# Mutating a minibinder against PTS transporter subunit EIIB

The target is PTS transporter subunit EIIB from Lactobacillales.

Target sequence: MAKNYDQLAKTIIKDVGGKDNVNSVVHCATRLRFKLKDEKKADDDVLKNTDGVVTVVKAGGQYQAVIGNEVADVYDVVLKEGDFSGGGEMLMTTAKMITLVLLIKPFR

Starting binder: DDYEEEREVTVNFQKDSDGTRSATIFINKDILLEVDLDKNGKLQVDLYDKSNKIKFLGEKEFDFDPKDFDVDHNDIDEAKRLVRKLIRLGRKLQ

This is the structural model for those sequences.
Amino acid sequence: MAKNYDQLAKTIIKDVGGKDNVNSVVHCATRLRFKLKDEKKADDDVLKNTDGVVTVVKAGGQYQAVIGNEVADVYDVVLKEGDFSGGGEMLMTTAKMITLVLLIKPFR
Amino acid sequence: DDYEEEREVTVNFQKDSDGTRSATIFINKDILLEVDLDKNGKLQVDLYDKSNKIKFLGEKEFDFDPKDFDVDHNDIDEAKRLVRKLIRLGRKLQ
């Protein structure tokens, strides 16, 4: 059953400086990755404290909002709420999910 | 605890239009490892523990050959070798 991400998406877009501050947005498996016109317009502290946003990372010329496993669903709503269709059309993503059996040490 | 156990690991390999490649590794329902290799060859590794809702680790300098990401992910042996290397990177964050 689909969750309602409308408010989260609107909040994220506001906190990154508004839709006009966004050159492009893509996502990986856990993060929204924005290219912003001016990173100074983003409100790092508000975004970090937004329910549904784990933290913010700035790396590789990207402003990244860490969302978690639900990022693809949030991304779809962000594209809709921000009307980023031009940026979204340039996104060509190839993905492959596999299951492996590995002998590994537990994480602690 | 330096023993090893067999684990089923789900991995999502992605390649984005900007040249970024990523591997998202679901080690169990609570542990998520994400490794991103950007178009310039810069590596970002994050370890996420959803039970605690906190442990996101930023970029660190890692000894990792970017060409190792370019193996054939449909080849199970190559995929296993890559994923083991990526998990080793995640351990360095702990």
């Amino acid at each position: 059953m689909a969750k309602n991400y409308d408010q989260l998406a609107k909040t994220i877009i506001k906190d990154v400086g508004g839709k006009d501050n966004v050159n492009s947005v893509v996502h990986c498996a856990t993060r929204l990755r924005f290219k912003l016109k001016d990173e100074k317009k983003a409100d790092d502290d508000v975004l970090k404290n937004t329910d549904g946003v784990v933290t913010v990372v700035k790396a590789g010329g990207q402003y990244q909002a860490v969302i978690g496993n639900e990022v693809a669903d949030v991304y779809d709503v962000v594209l809709k709420e921000g009307d980023f269709s031009g940026g979204g059309e340039m996104l060509m993503t190839t993905a492959k999910m596999i299951t492996l059996v590995l002998l590994i040490k537990p994480f602690r | 605890d330096d023993y090893e156990e067999e684990r089923e690991v789900t991995v999502n390999f992605q390649k984005d239009s900007d040249g970024t490649r990523s591997a998202t590794i679901f080690i169990n329902k609570d542990i998520l490892l994400e490794v991103d290799l950007d178009k310039n060859g810069k590596l970002q590794v994050d370890l996420y523990d959803k039970s605690n809702k906190i442990k996101f680790l930023g970029e660190k300098e890692f000894d990792f050959d970017p060409k190792d990401f370019d193996v054939d992910h449909n080849d199970i042996d190559e995929a296993k070798r890559l994923v083991r290397k990526l998990i080793r990177l995640g351990r360095k964050l702990q």

Each effect comes from comparing computed interfaces, so structures and outcomes alike are predictions, not measurements.

## Design 1

In summary, Gln14→Asn + Thr20→Ser + Asp46→Ser + Lys53→Gly is a predicted setback. Originally, binder Gln14 rests against target Thr93 and Ala95, and binder Asp46 forms a salt bridge with target Arg31. Serine cannot supply that charge, but the mutant complex is too uncertain to establish a cause. The starting binder remains the parent sequence, which is replaced only when a design improves on it.

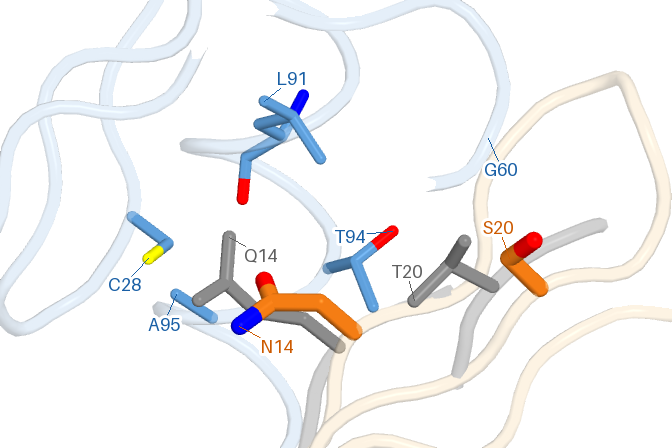
Gln14→Asn and Thr20→Ser near target Cys28, Gly60 and Ala95, with the old binder overlaid on the new pose (old side chains gray, new orange, target blue). These views use one predicted model apiece and draw its polar contacts as dashes; the discussion ignores those that don't recur across predictions.

## Design 2

Versus the parent sequence, Thr10→Ile + Val11→Tyr + Asn12→Glu + Gly90→Phe is predicted to bind about equally well. Binder Tyr11 lies against target Ile98 and Leu100, and binder Glu12 hydrogen-bonds to the backbone of target Ala29. However, the binder shifts and loses backbone bonds to target Thr94 and Lys96, perhaps cancelling the gains.

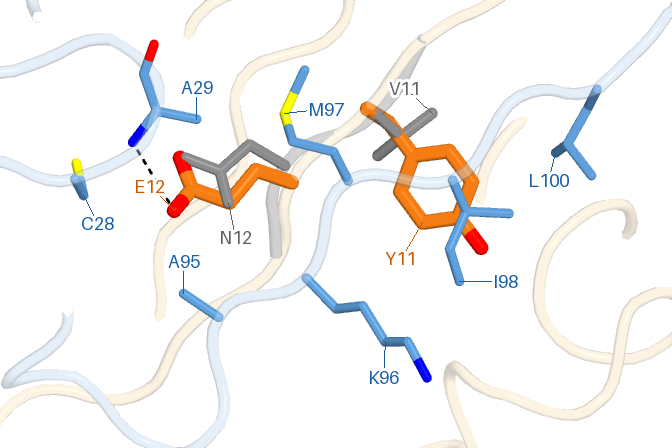
Asn12→Glu and Val11→Tyr near target Ala29, Ile98 and Leu100, with the old binder overlaid on the new pose.

## Design 3

The takeaway for Asp2→Gly + Leu32→Ile + Leu47→Val is that predicted binding holds steady. Their respective contacts with target Lys105, Thr30 and Phe107 fade. These may be dispensable, or offset as binder Leu33 reaches target Phe107.

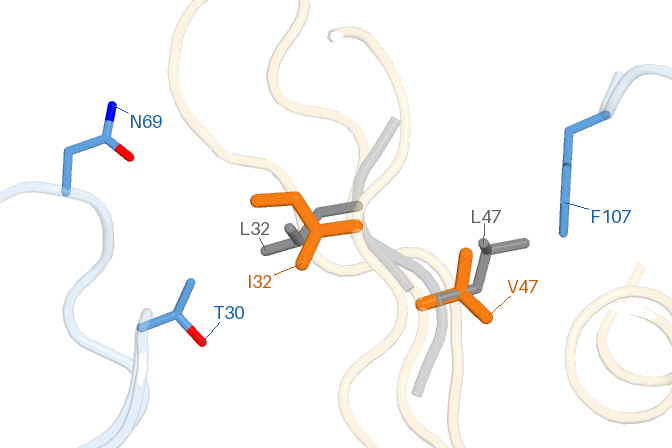
Leu32→Ile and Leu47→Val with target Thr30, Asn69 and Phe107.

## Design 4

For Asp2→Met + Arg7→Leu + Asp36→Asn, modelled binding holds. Binder position 7 keeps its backbone bond to target Leu102, which requires no particular side chain. Binder Asn36 replaces a salt bridge to target Arg33 with a hydrogen bond, suggesting that a similarly sized polar group can suffice.

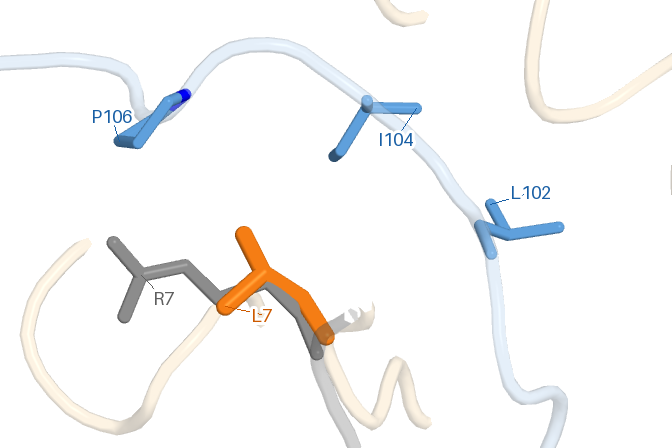
Arg7→Leu beside target Leu102, Ile104 and Pro106.

## Design 5

Glu5→Asp + Gln14→Asn + Phe56→Asn + Gln94→Phe amounts to a predicted setback. In the parent sequence, Glu5 pairs with the backbone of target Ile104, and binder Gln94 touches target Phe107. The mutant cannot be placed reliably, leaving the loss unexplained.

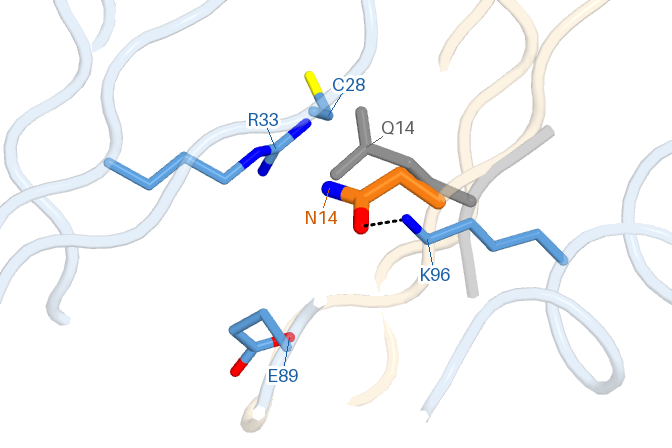
Gln14→Asn near target Cys28, Arg33 and Lys96, with the old binder overlaid on the new pose.

## Design 6

Compared with the parent sequence, Glu6→Ile + Gln44→Asp + Val83→Ile is expected to bind more weakly. Val83, on the binder's helix, sits against target Leu100 and Leu102. An extra carbon might crowd this site, although the mutant's placement is too doubtful to tell.

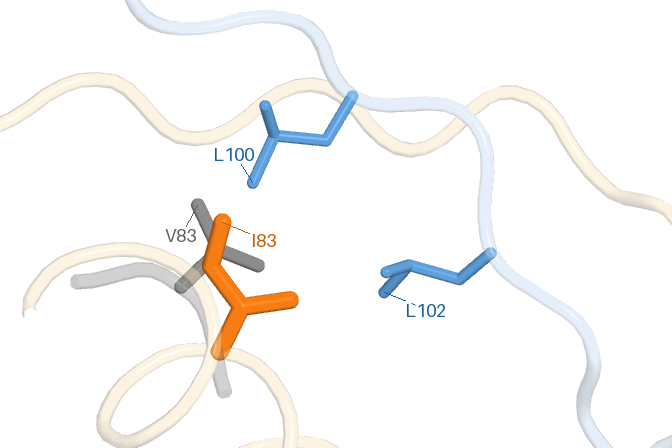
Val83→Ile beside target Leu100 and Leu102.

## Design 7

With Val9→Leu + Glu59→Ser + Lys80→Glu, predicted binding holds steady. Binder Leu9 preserves the backbone bond to target Leu100 and contact with Leu102. The helix loses some packing, possibly balanced by binder Val11 meeting target Ile98.

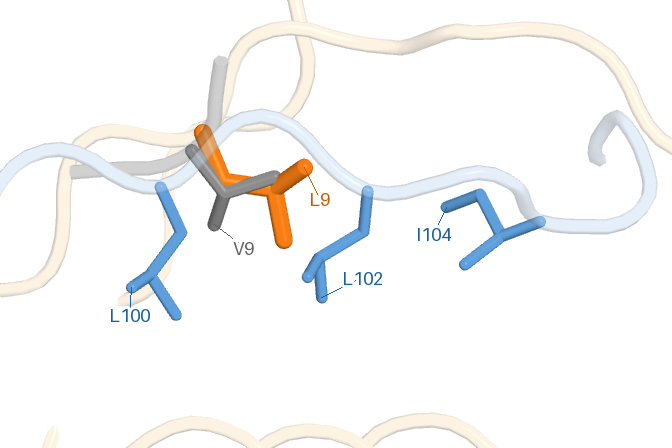
Val9→Leu beside target Leu100, Leu102 and Ile104.

## Design 8

The consequence of Arg7→Lys + Asp16→Tyr + Asp63→Ser is a large predicted improvement. Asp16, ending the binder's first strand, forms a salt bridge with target Arg33. Tyrosine still hydrogen-bonds to that arginine while packing against it and target Val26, Leu91 and Met92. Burying a ring in this partly nonpolar patch is the likeliest explanation, though not an isolated one: binder position 7 keeps its contacts, and 63 has no stable ones. This becomes the parent sequence.

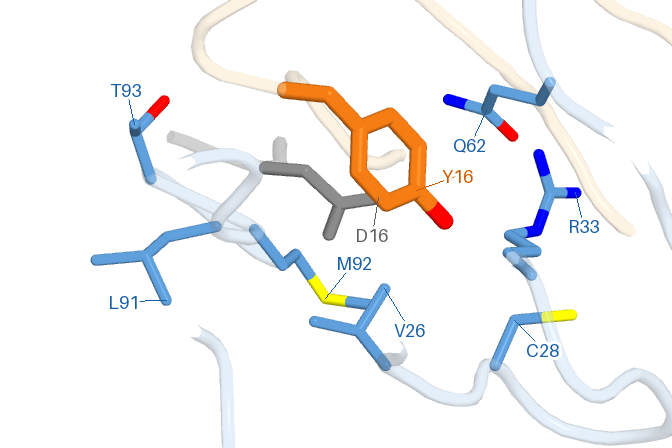
Asp16→Tyr among target Val26, Arg33, Leu91 and Met92.

## Design 9

In summary, Asn12→Glu + Ile54→Leu + Phe56→Met + Arg91→Gln is a predicted improvement. Binder Glu12 settles against target Met97, and binder position 54 moves from target Gly68 to the hydrophobic Val54. Binder Gln91 retains the bond to the backbone of target Lys105 while removing a positive charge, which may ease repulsion. All four mutations are carried forward.

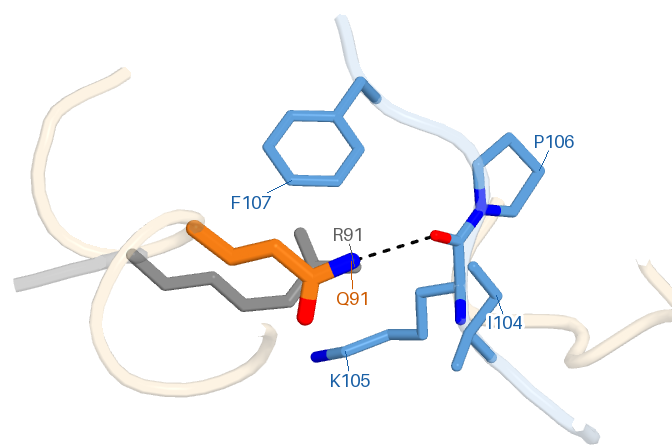
Arg91→Gln beside target Lys105, Pro106 and Phe107.

## Design 10

Versus the new parent sequence, Glu4→Ile + Glu12→Asp + Leu54→Val + Gln91→Phe is predicted to bind far more weakly. Binder Phe91 contacts target Lys105 through Phe107, but its ring cannot replace glutamine's hydrogen bond. Binder Gln14 also loses bonds to target His27 and Thr93, so lost polar contacts may outweigh the added packing.

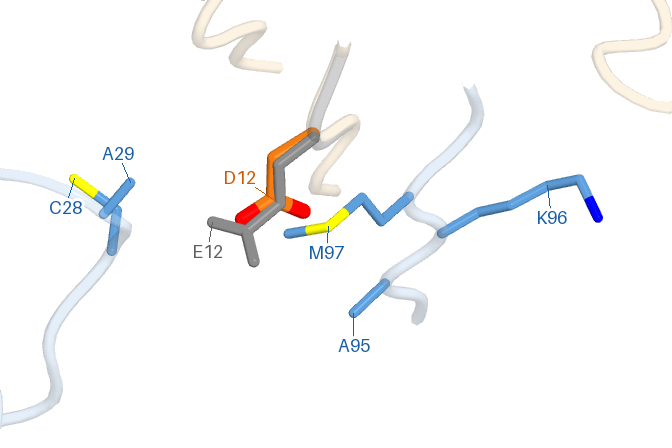
Glu12→Asp near target Ala29, Ala95 and Met97.

## Design 11

The takeaway for Lys7→Ile + Lys15→Asp + His73→Tyr + Ile76→Glu is little change in predicted binding. Binder positions 7 and 15 keep their backbone bonds, probably explaining why altered charges are tolerated. Binder Glu76 largely withdraws from target Leu100 without evident net cost.

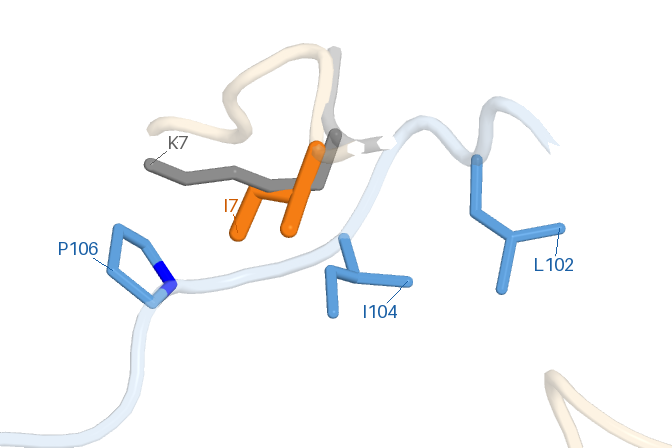
Lys7→Ile beside target Leu102, Ile104 and Pro106.

## Design 12

For Val9→Ala + Glu34→Pro + Asp38→Glu + Ile76→Ser, modelled binding worsens sharply. The binder's smaller Ala9 and Ser76 lose packing against target Leu102 and Leu100, respectively. Binder Pro34 gives up salt bridges to target Arg31 and Arg33 and, lacking a backbone NH, may disturb its strand. Any of these could contribute.

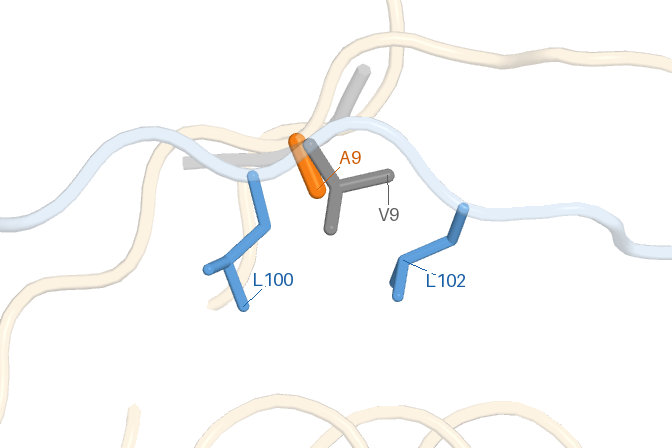
Val9→Ala beside target Leu100 and Leu102.

## Design 13

Glu12→Leu + Leu32→Met + Asp36→Tyr + Val83→Ser amounts to a large predicted setback. Binder Tyr36 trades salt bridges with target Arg31 and Arg33 for packing, while the small, polar binder Ser83 scarcely reaches target Leu100 and Leu102. Both charge pairing and hydrophobic burial appear to suffer.

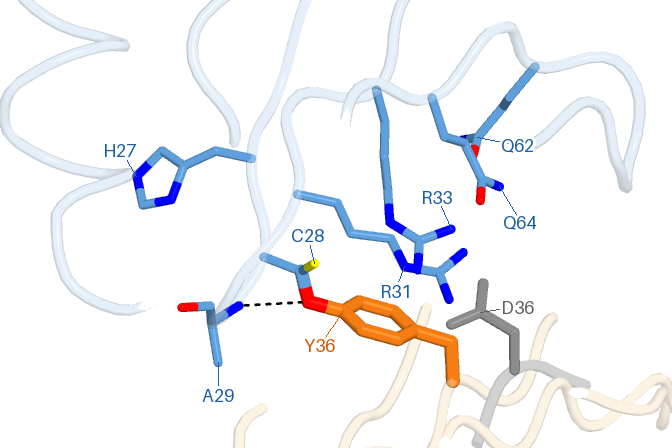
Asp36→Tyr among target Cys28, Arg31, Arg33 and Gln64.

## Design 14

Against the parent sequence, Gln14→Asn + Lys15→Thr + Thr20→Ser + Gln44→Leu is predicted to be the stronger binder. Binder Ser20 gains a hydrogen bond to target Gln62, and binder Thr15, a residue well suited to strands, keeps the bonds to target Thr93 and Thr94. These may outweigh the hydrogen bonds lost at binder position 14. Asn14 and Ser20 also occur in design 1, showing that a group's outcome need not apply to each member. This becomes the parent sequence.

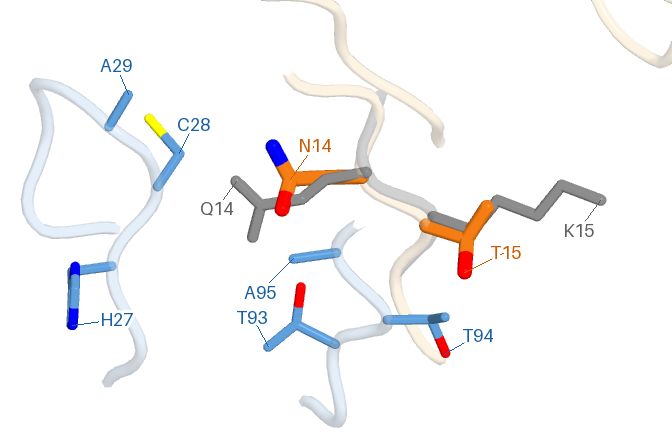
Gln14→Asn and Lys15→Thr near target His27, Thr93, Thr94 and Ala95.

## Design 15

With Thr15→Lys + Lys29→Glu + Asp46→Ser + Ser63→Gly, predicted binding deteriorates greatly. Binder position 15 switches its backbone partners from target Thr93 and Thr94 to Leu91 and Met92, and binder Ser46 loses the salt bridge to target Arg31. Earlier parent sequences accommodate Lys15, so any harm from it probably depends on context.

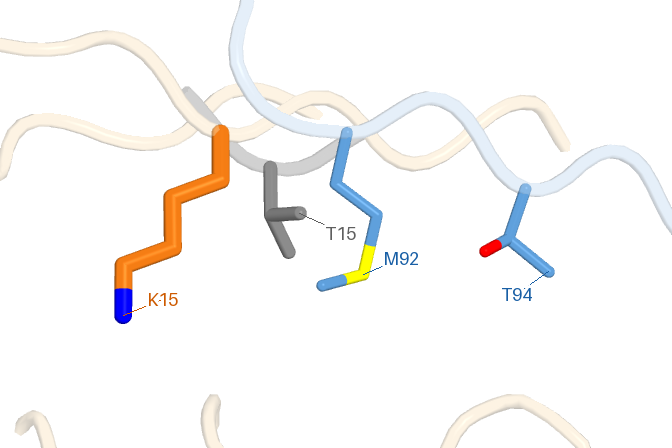
Thr15→Lys beside target Met92 and Thr94.

## Design 16

The consequence of Val9→Leu + Thr15→Lys + Tyr16→Asp + Lys53→Gly is much weaker predicted binding. The binder shifts, and its positions 9 and 15 disengage. Its Asp16 only grazes target His27, abandoning the patch around Val26 and Arg33. This is consistent with tyrosine acting as an anchor.

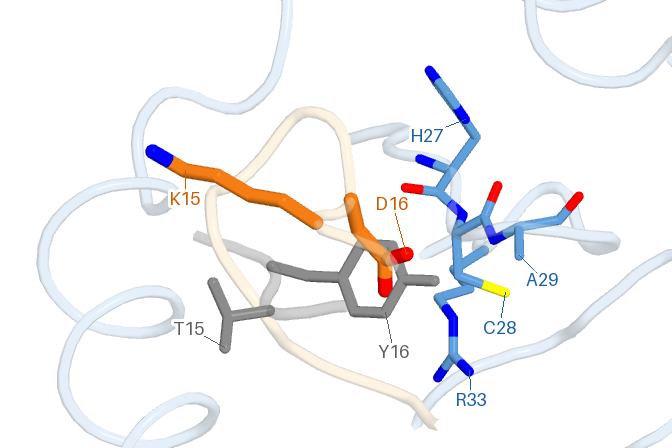
Tyr16→Asp and Thr15→Lys near target His27 and Arg33, with the old binder overlaid on the new pose.

## Design 17

In summary, Asn14→Gln + Thr24→Ile + Asp36→Gln + Met56→Val is a large predicted setback. Binder Gln36 hydrogen-bonds to target Arg33 and Gln64 but loses the salt bridges to Arg31 and Arg33. Because asparagine is tolerated here in design 4, charge alone may not explain this; glutamine's length or the accompanying mutations could matter.

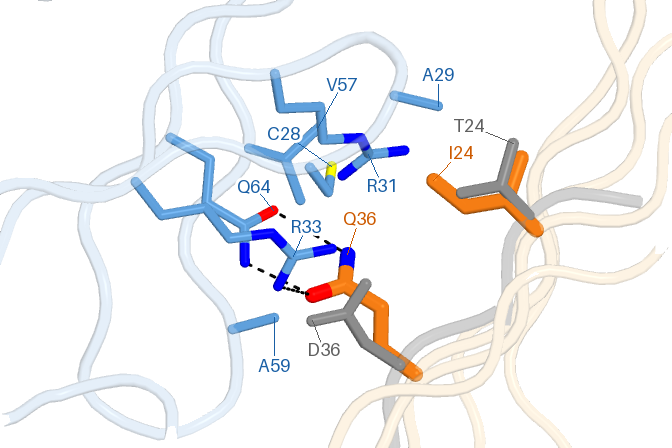
Asp36→Gln and Thr24→Ile near target Ala29, Arg31, Arg33 and Gln64.

## Design 18

Versus the parent sequence, Glu4→Leu + Met56→Glu + Asn74→Ser + Ala79→Leu is expected to bind about as well. Binder Leu4 and Leu79 add contacts with target Lys105 and Ile98, respectively. Lost hydrogen bonds to target Lys96 and Leu103 may offset them.

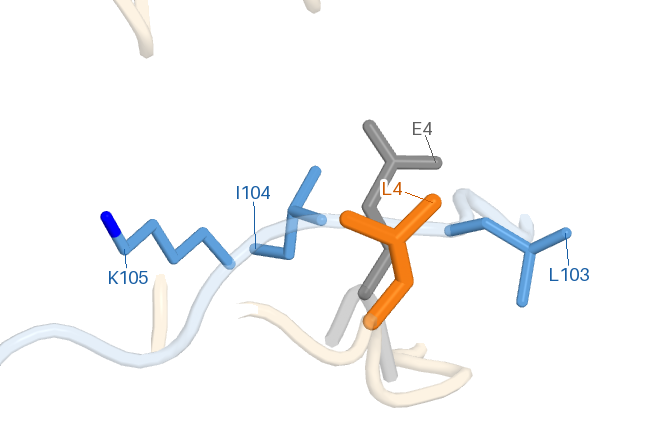
Glu4→Leu beside target Leu103, Ile104 and Lys105.

## Design 19

The takeaway for Glu4→Leu + Ile27→Phe + Val45→Ile + Gln91→Glu is that predicted binding deteriorates. Binder Phe27 gains contact with target Ile104, but binder Glu91 loses the bond to the backbone of target Lys105. A plausible reason is that a carboxylate, unlike glutamine or arginine, cannot donate a hydrogen bond.

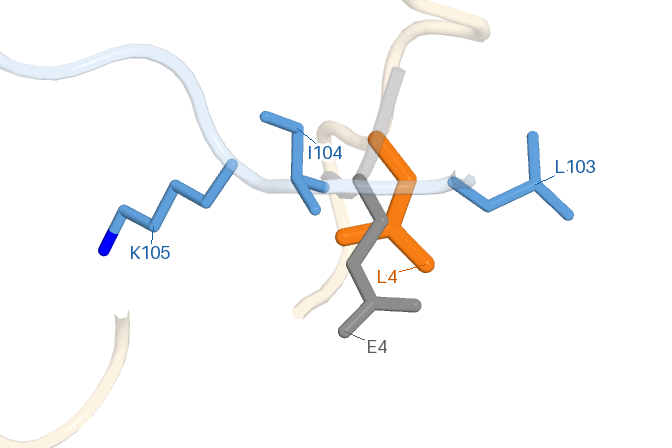
Glu4→Leu with target Leu103, Ile104 and Lys105.

## What the target wants

Design 14, which also carries the mutations of designs 8 and 9, is the best overall and is predicted to bind far better than the start.

Final sequence: DDYEEEKEVTVEFNTYSDGSRSATIFINKDILLEVDLDKNGKLLVDLYDKSNKLKMLGEKEFSFDPKDFDVDHNDIDEAKRLVRKLIRLGQKLQ

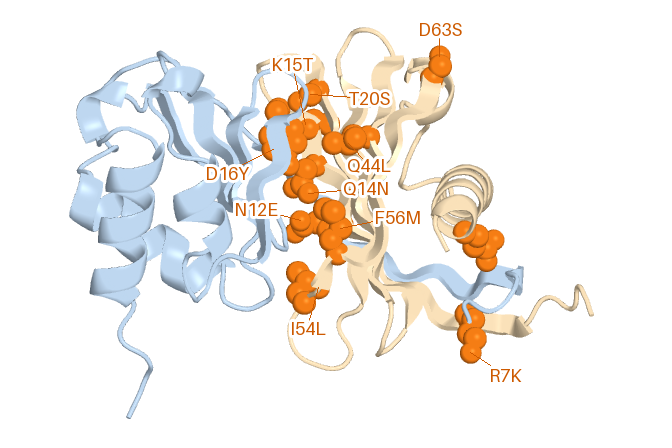
The final complex, with the target pale blue, the binder pale orange and side chains that differ from the start as orange spheres.

The predictions favor a binder whose residues 5 to 17 pair backbone to backbone along target Met92 to Ile104. Binder position 7 accepts varied side chains, while nonpolar Val9 and Val83 cover the target's Leu100 and Leu102 patch. Tyrosine is favored at binder position 16, where it combines packing with a hydrogen bond to target Arg33, and the best design places small polar residues nearby at 14, 15 and 20. Acidic binder residues 34, 36 and 46 complement target Arg31 and Arg33, and a hydrogen-bond donor at binder position 91 suits the backbone of target Lys105.

Since the mutations come in groups, each preference is an inference. On that basis, the predictions argue against proline at binder position 34, long uncharged residues at 36, serine at 46 and nondonors at 91, and against shrinking Val9 or replacing Tyr16 or Val83.